Q: An arginine sits in a loop just before a helix in this site on a STAS domain-containing protein from Amycolatopsis. How does the nanobody meet it?

Target: MSTTTEPHDRGSRPAEFEAAGEVVRVRAPGDHLDARTAGQLVAPVAAAPPGATVVVDLSAVTHLSLEAAGTLMTLTRHCQAEGRTLRVAASDSARRKLALLGLDAVLPLQPPD

Starting nanobody: QVKLQESGGGLVQPGESLTLSCAVSVRTFSTYIFGWYRQAPGKQREMVASITPDGYTLYLDSVKGRFTVSRDNTKNTVKLQMNSLKPEDTAIYYCNAYYFGDGTLSQYWGQGTQVTVSS

A model of the two together, with the target as the first chain:
């Protein structure tokens, strides 16, 4: 899904939502993922069709807050409860931050390319 | 307790416009993420638009440029302006709210309002 940015949409980066077949890709809205910008991922992840694989694309993210990590954990649990597969594509820096938080084993990270 | 009530649906001709409204009964309206979903006969429910507490919006590609979602935090309403309606927009439209709290994601749904676009 191409995003439409409202004029009052301060500091927002484009979040992308693609719904193609059994895979839904939700791209982070910029290079920083904090509580506010992680919230922009909630609706498109929750909206994925039953049985779909949702890929949360953090490949451009270089800064990840503790609050954003918490949102990712909640989205993972939600997808599991709804019968969806959630995967996280993370940059090296996002992976390091998640590892420092002890979350690299509890989030469904995609293998590095 | 969160209650959502849609209104504004109806029968229209292609090219016409409709405004859907969602009255939201909740103490902390400004903290919720809202969305509009639709479900056509024989199809899965799909998200049409969403809006965050700070006003960030997302749209399904097929409605981008035609539909506009908005929220009024003083009247506790969410609106979907639907312009240039097409027969493929025929569906039941649902208002939806997302709440994040205590490590869980909760969703609340309205009852739906029918939009029919026919020649």
């Amino acid at each position: 899904m191409s995003t439409t940015t409202e004029p009052h949409d301060r500091g927002s980066r484009p979040a992308e939502f693609e719904a193609a077949g059994e895979v839904v890709r939700v791209r982070a809205p910029g290079d920083h993922l904090d509580a506010r910008t992680a919230g922009q991922l909630v609706a498109p992840v929750a909206a994925a069709p039953p049985g779909a694989t949702v890929v949360v694309d953090l490949s451009a993210v270089t800064h990840l807050s503790l609050e954003a990590a918490g949102t990712l954990m909640t989205l993972t649990r939600h997808c599991q409860a709804e019968g969806r597969t959630l995967r996280v594509a993370a940059s090296d820096s996002a992976r390091r931050k998640l590892a420092l938080l002890g979350l690299d084993a509890v989030l469904p990270l995609q293998p590095p390319d | 307790q969160v209650k959502l009530q849609e209104s504004g649906g109806g029968l229209v001709q292609p090219g016409e416009s409709l405004t859907l409204s969602c009255a939201v009964s909740v103490r902390t309206f400004s903290t919720y993420i809202f969305g509009w979903y639709r479900q056509a006969p024989g199809k899965q429910r799909e998200m049409v638009a969403s809006i965050t507490p700070d006003g960030y919006t997302l749209y399904l590609d097929s409605v981008k440029g035609r539909f506009t979602v908005s929220r009024d935090n003083t009247k506790n309403t969410v609106k979907l302006q639907m312009n240039s309606l097409k027969p493929e927009d025929t569906a039941i439209y649902y208002c939806n709210a997302y709440y994040f709290g205590d490590g869980t994601l909760s969703q609340y749904w309205g009852q739906g309002t029918q939009v029919t676009v026919s020649s």

A: Binder Asp54 forms a salt bridge with that arginine, Arg36, while CDR3 lies against the target's helices. Numbering is sequential along each chain, not by an antibody scheme. All structures and binding effects here, however plausible, are computed rather than measured.

Q: Does mutating binder Tyr56 to Arg weaken or strengthen the predicted grip?

A: It weakens it greatly. Tyr56 rests against target Ala15 and Gln40 and hydrogen-bonds to the Ala15 backbone. The mutant cannot be placed reliably, so blaming the lost ring or added charge is only an inference.

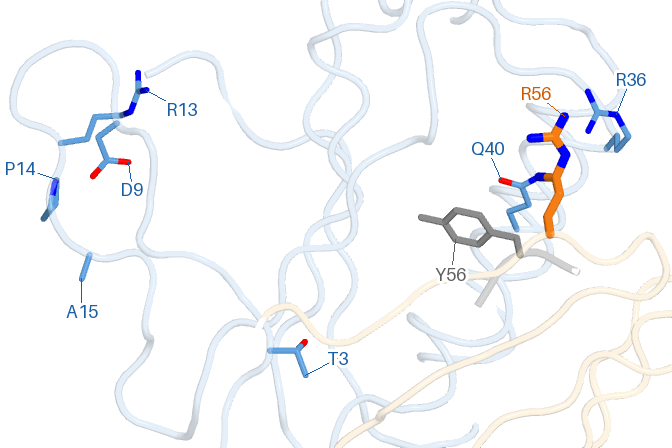
Binder Tyr56 (gray) to Arg (orange), with target Ala15, Arg36 and Gln40 in blue. Dashes in these pictures mark polar contacts in a single prediction; some don't hold up in repeat predictions, and the text doesn't count them.

Q: Do Gly55 to Asp and Tyr98 to Ser together improve or spoil binding?

A: They are predicted to spoil it. Gly55 only grazes target Asp9, whereas Tyr98 covers target Val42, Ala43 and Ala46. Serine may leave that nonpolar patch bare, but no dependable structure emerges, and either mutation could be responsible.

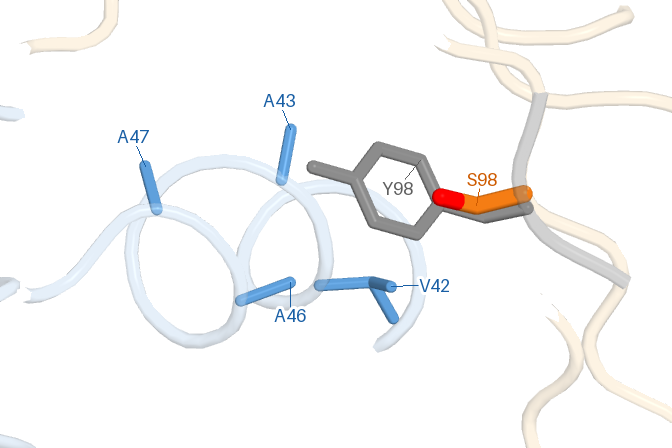
Binder Tyr98 to Ser, beside target Val42, Ala43 and Ala46.

Q: Would Asp54 to Tyr with Tyr59 to Leu be worth keeping?

A: Yes, predicted binding improves, and both enter the parent sequence, the best design so far. Tyr54 gives up the salt bridge but still lies against target Arg36, plausibly because aromatic rings pair well with arginine. Position 59 trades a faint contact with target Thr4 for one with Phe17. Binder Tyr56 also gains target Thr37, and binder Leu60 gains Phe17. This round cannot divide the credit.

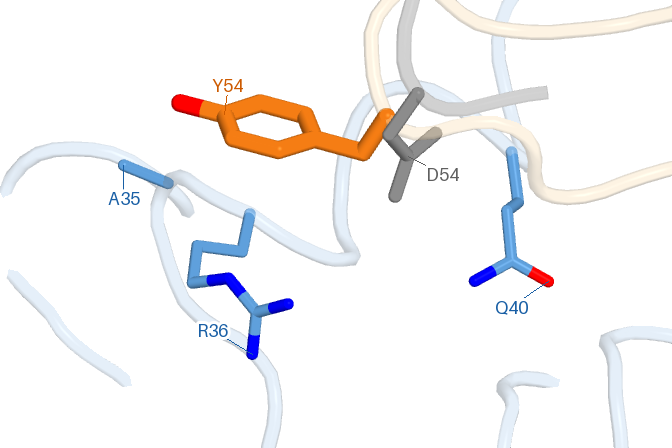
Binder Asp54 to Tyr, beside target Ala35, Arg36 and Gln40.

Q: What does Tyr98 to Ile do to affinity?

A: Computed affinity increases, and Ile98 joins the parent sequence. It keeps target Val42 and Ala43 but releases Ala46, which binder Leu105 picks up. Binder Leu58 gains target Glu16 and binder Phe100 gains target Leu75, though binder Ile33 loses target Gly39. A more compact hydrophobic residue may let its neighbours settle closer.

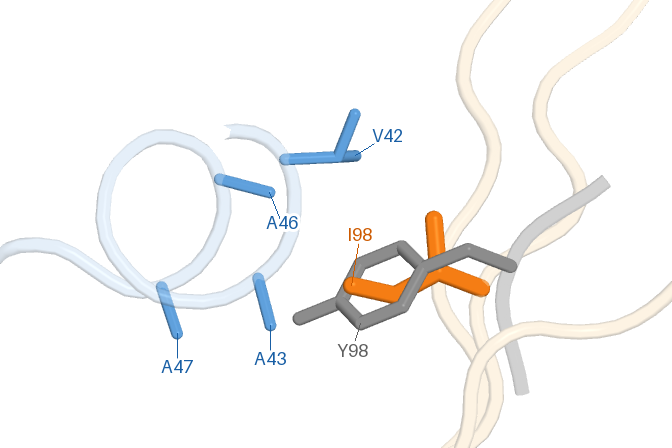
Binder Tyr98 to Ile, beside target Val42, Ala43 and Ala46.

Q: Does Gln107 to His loosen or tighten the grip?

A: It loosens the modelled grip. Gln107 hydrogen-bonds to the backbone of target Ala46, which histidine merely brushes. The ring probably cannot reproduce the amide's reach.

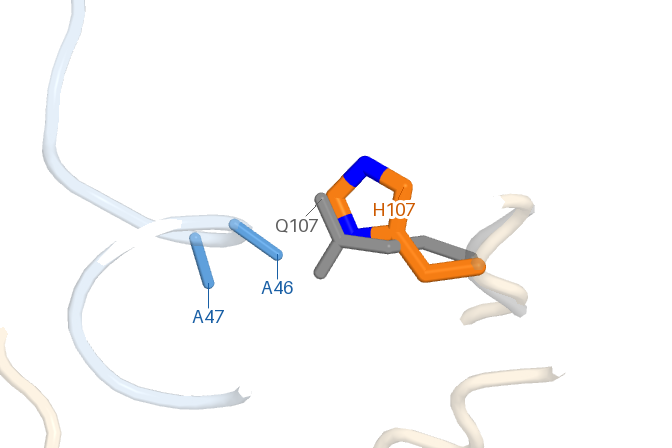
Binder Gln107 to His, near target Ala46 and Ala47.

Q: Does Leu58 to Pro tend to help or harm binding?

A: It is expected to harm it. Leu58 nestles among target Ala15, Glu16, Phe17 and Pro44. Proline meets Gln40 instead, and binder Phe100 loses target Leu75. Proline seems too short to fill the space and may distort the backbone.

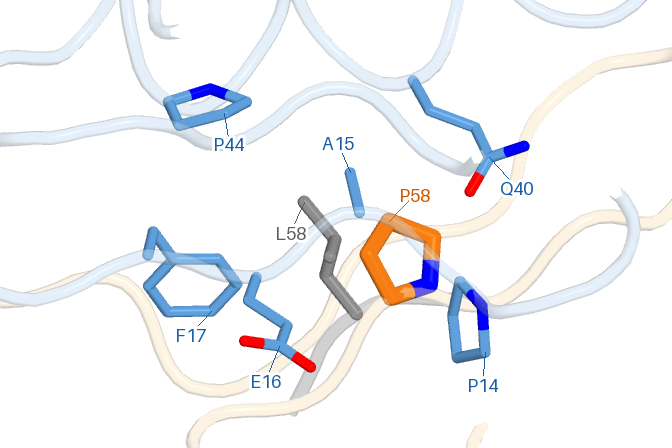
Binder Leu58 to Pro, among target Ala15, Glu16, Phe17, Gln40 and Pro44.

Q: Are Tyr56 to Phe and Gly103 to Pro worth adopting?

A: No, predicted binding declines. Phe56 keeps the tyrosine's contacts with target Arg36, Thr37 and Gln40, and position 103 stays marginal. However, binder Phe100 loses target Thr74 and Leu75, while binder Leu105 exchanges target Ala46 for Thr74. That suggests proline reshapes CDR3, though it is not tested alone.

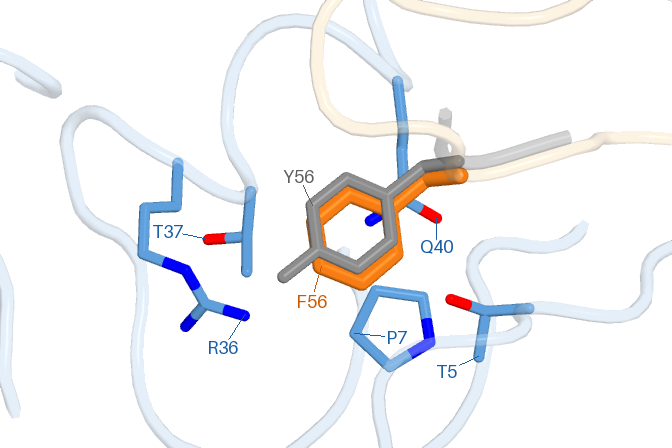
Binder Tyr56 to Phe, beside target Arg36, Thr37 and Gln40.

Q: How do Thr52 to Leu and Gly103 to Asp affect affinity?

A: Predicted affinity falls sharply. Position 52 still meets target Gly39 and Gln40, and 103 still skims target Thr74 and Arg77, so local contacts explain little. Elsewhere, binder Tyr56 loses target Arg36, and binder Leu58 loses target Glu16 and Phe17. Binder Arg45 gains hydrogen bonds to the target backbone at Ala47 and Ala48 but approaches the target's like-charged Arg84.

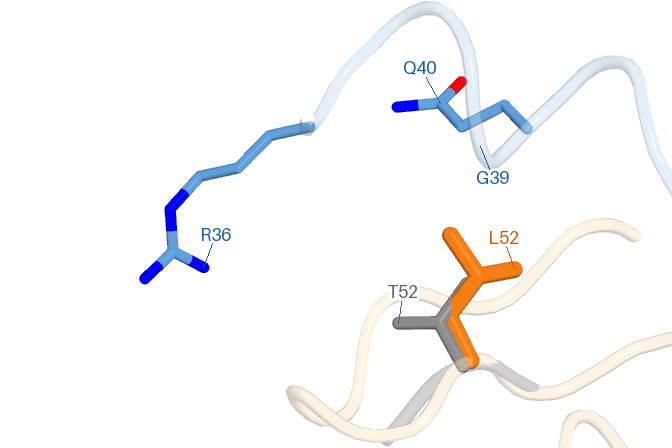
Binder Thr52 to Leu, near target Gly39 and Gln40, with the old binder laid onto the new pose.

Q: Does Leu105 to Met weaken or strengthen the grip?

A: Neither; the predicted grip is essentially unchanged, and leucine stays. Both side chains lie against target Ala46 and His78, apparently interchangeable as nonpolar groups of similar size.

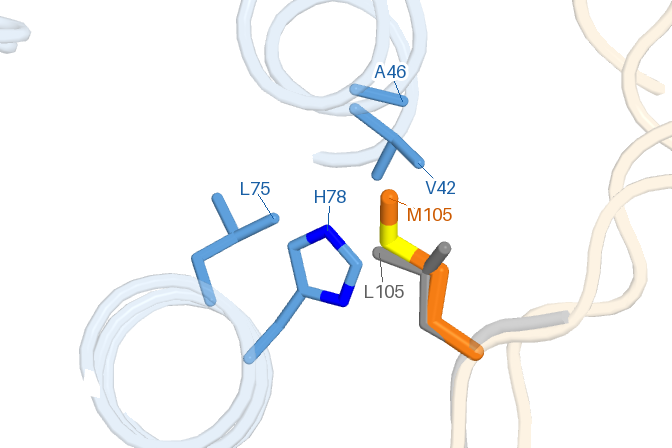
Binder Leu105 to Met, beside target Ala46 and His78.

Q: Do Thr52 to Val and Phe100 to His improve or spoil binding?

A: They spoil it in the prediction. Phe100 spans target Val42, Thr71, Thr74 and Leu75, whereas histidine keeps only Val42. Val52 retains target Gln40 but loses Gly39. The binder shifts, parting its Tyr56 from target Arg36 and its Leu58 from target Glu16, and breaking its Gln107 hydrogen bond. Histidine may be too polar for this patch, though valine could contribute.

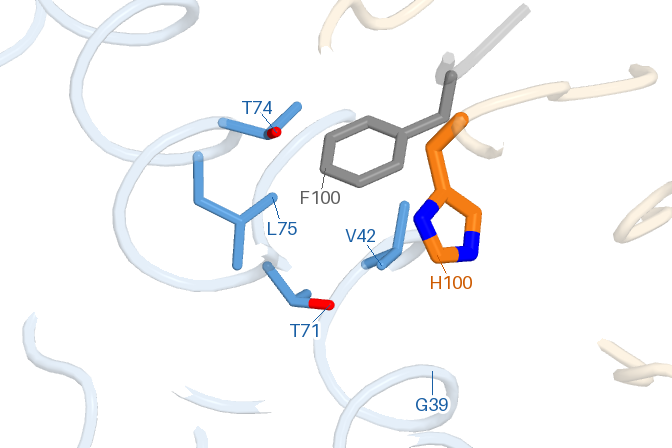
Binder Phe100 to His, among target Val42, Thr71, Thr74 and Leu75.

Q: Would Ser50 to Arg be worth keeping?

A: No, computed binding declines steeply. Ser50 lightly touches target Ala43, and the mutant has no trustworthy placement. There is probably no room for a long, charged side chain against this nonpolar stretch.

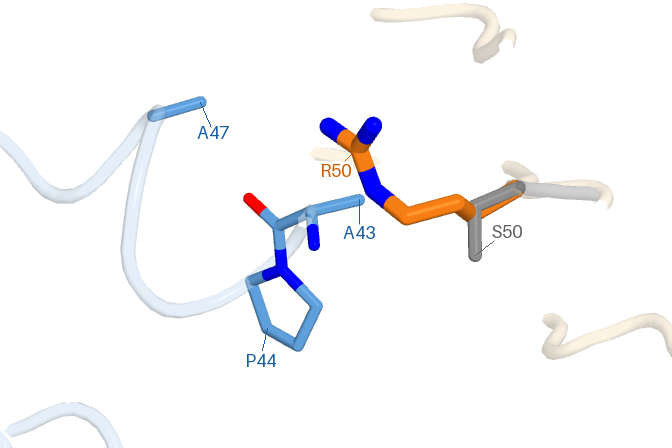
Binder Ser50 to Arg, near target Ala43, Pro44 and Ala47, with the variant laid onto the earlier pose.

Q: What is the effect of Tyr56 to Phe with Thr104 to Ile?

A: There is no discernible effect on predicted affinity, so the parent sequence stands. Phe56 preserves the contacts with target Arg36, Thr37 and Gln40, and either residue at 104 hardly reaches target Thr74. The hydroxyl at 56 looks dispensable, which adds to the suspicion of Pro103 earlier.

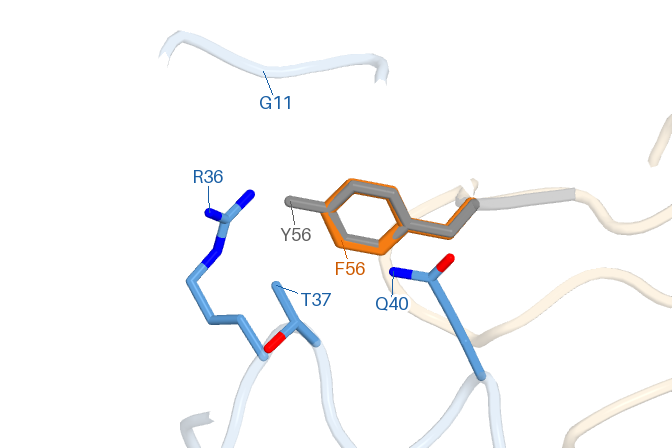
Binder Tyr56 to Phe, with target Gly11, Arg36, Thr37 and Gln40.

Q: In the current parent sequence, does Tyr56 to Arg weaken or strengthen the grip?

A: It again weakens the predicted grip greatly. Arginine keeps target Gln40 but loses Arg36 and Thr37. The likely reason is that a positive charge replaces a ring lying against the target's own arginine.

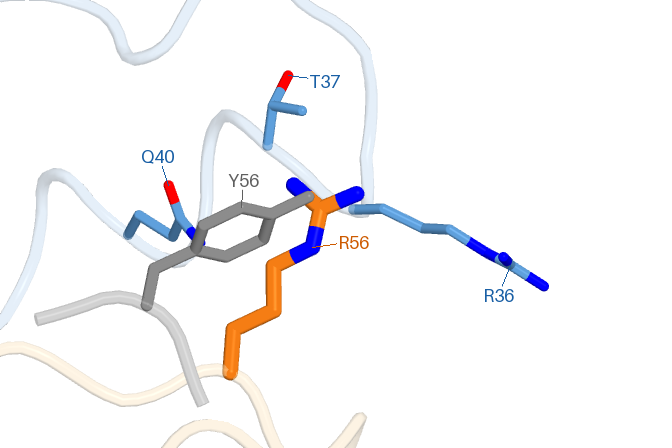
Binder Tyr56 to Arg, beside target Arg36, Thr37 and Gln40.

Q: Does Leu105 to Tyr tend to improve or spoil binding?

A: It tends to spoil modelled binding. Tyrosine keeps target Ala46 and His78 and even adds a hydrogen bond to His78. But binder Gln107 loses its bond to the Ala46 backbone, and binder Leu58 loses target Glu16. The extra bulk may cost more than the new bond returns.

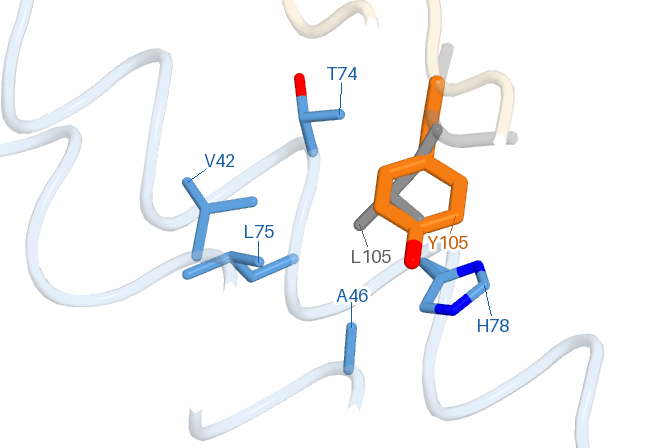
Binder Leu105 to Tyr, beside target Ala46 and His78.

Q: Would Tyr56 to Thr with Phe100 to Gly be worth adopting?

A: No, predicted binding drops heavily. One ring is removed from target Arg36, Thr37 and Gln40, the other from target Val42, Thr71, Thr74 and Leu75. Lost packing is a reasonable explanation, but the mutant's position is uncertain and the two effects cannot be separated.

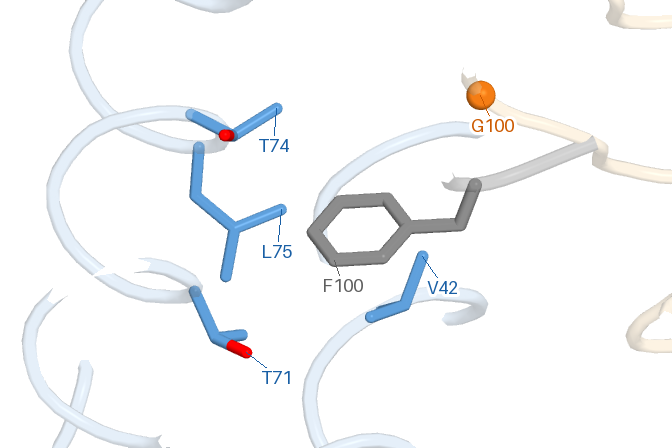
Binder Phe100 to Gly, near target Val42, Thr71, Thr74 and Leu75, with the variant laid onto the earlier pose.

Q: How do Tyr56 to Phe and Leu59 to Tyr affect affinity?

A: Computed affinity barely changes, and neither is kept. Phe56 holds the same target residues as tyrosine, and position 59 just brushes target Phe17 either way. Since restoring Tyr59 seems to cost little, Tyr54 probably accounts for the earlier paired gain.

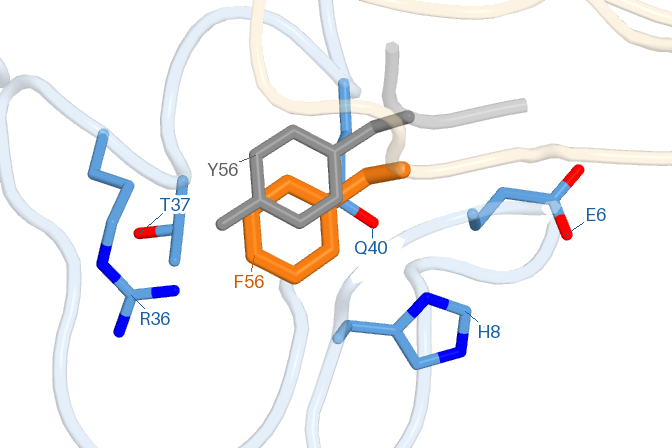
Binder Tyr56 to Phe, with target His8, Arg36, Thr37 and Gln40.

Q: Which design comes out best overall?

A: The one carrying Asp54 to Tyr, Tyr59 to Leu and Tyr98 to Ile. It is predicted to bind far better than the start, with a confidently modelled interface.

Its sequence: QVKLQESGGGLVQPGESLTLSCAVSVRTFSTYIFGWYRQAPGKQREMVASITPYGYTLLLDSVKGRFTVSRDNTKNTVKLQMNSLKPEDTAIYYCNAIYFGDGTLSQYWGQGTQVTVSS

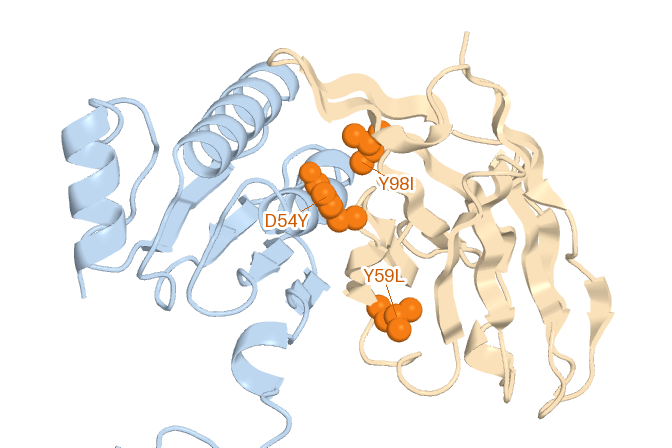
The final complex, with the target pale blue, the binder pale orange and the side chains that differ from the start as orange spheres.

Q: What does this target want from a binder?

A: The predictions favor aromatic rings at binder positions 54 and 56 against target Arg36, with Tyr or Phe serving at 56. They favor binder Leu58 against target Phe17 and Pro44, with framework Met47 and Leu60 alongside.

In CDR3, they favor compact, hydrophobic Ile98 on target Val42 and Ala43, and Phe100 bridging the helices at target Val42 and Leu75. Leu or Met suits binder position 105 beside target His78, and binder Gln107 supplies a hydrogen bond to the target's Ala46 backbone.

They disfavor arginine at binder positions 50 and 56, proline at 58, tyrosine at 105 and histidine at 107. Replacing binder Thr52, Phe100 or Gly103 also looks risky, though that evidence comes only from paired mutations.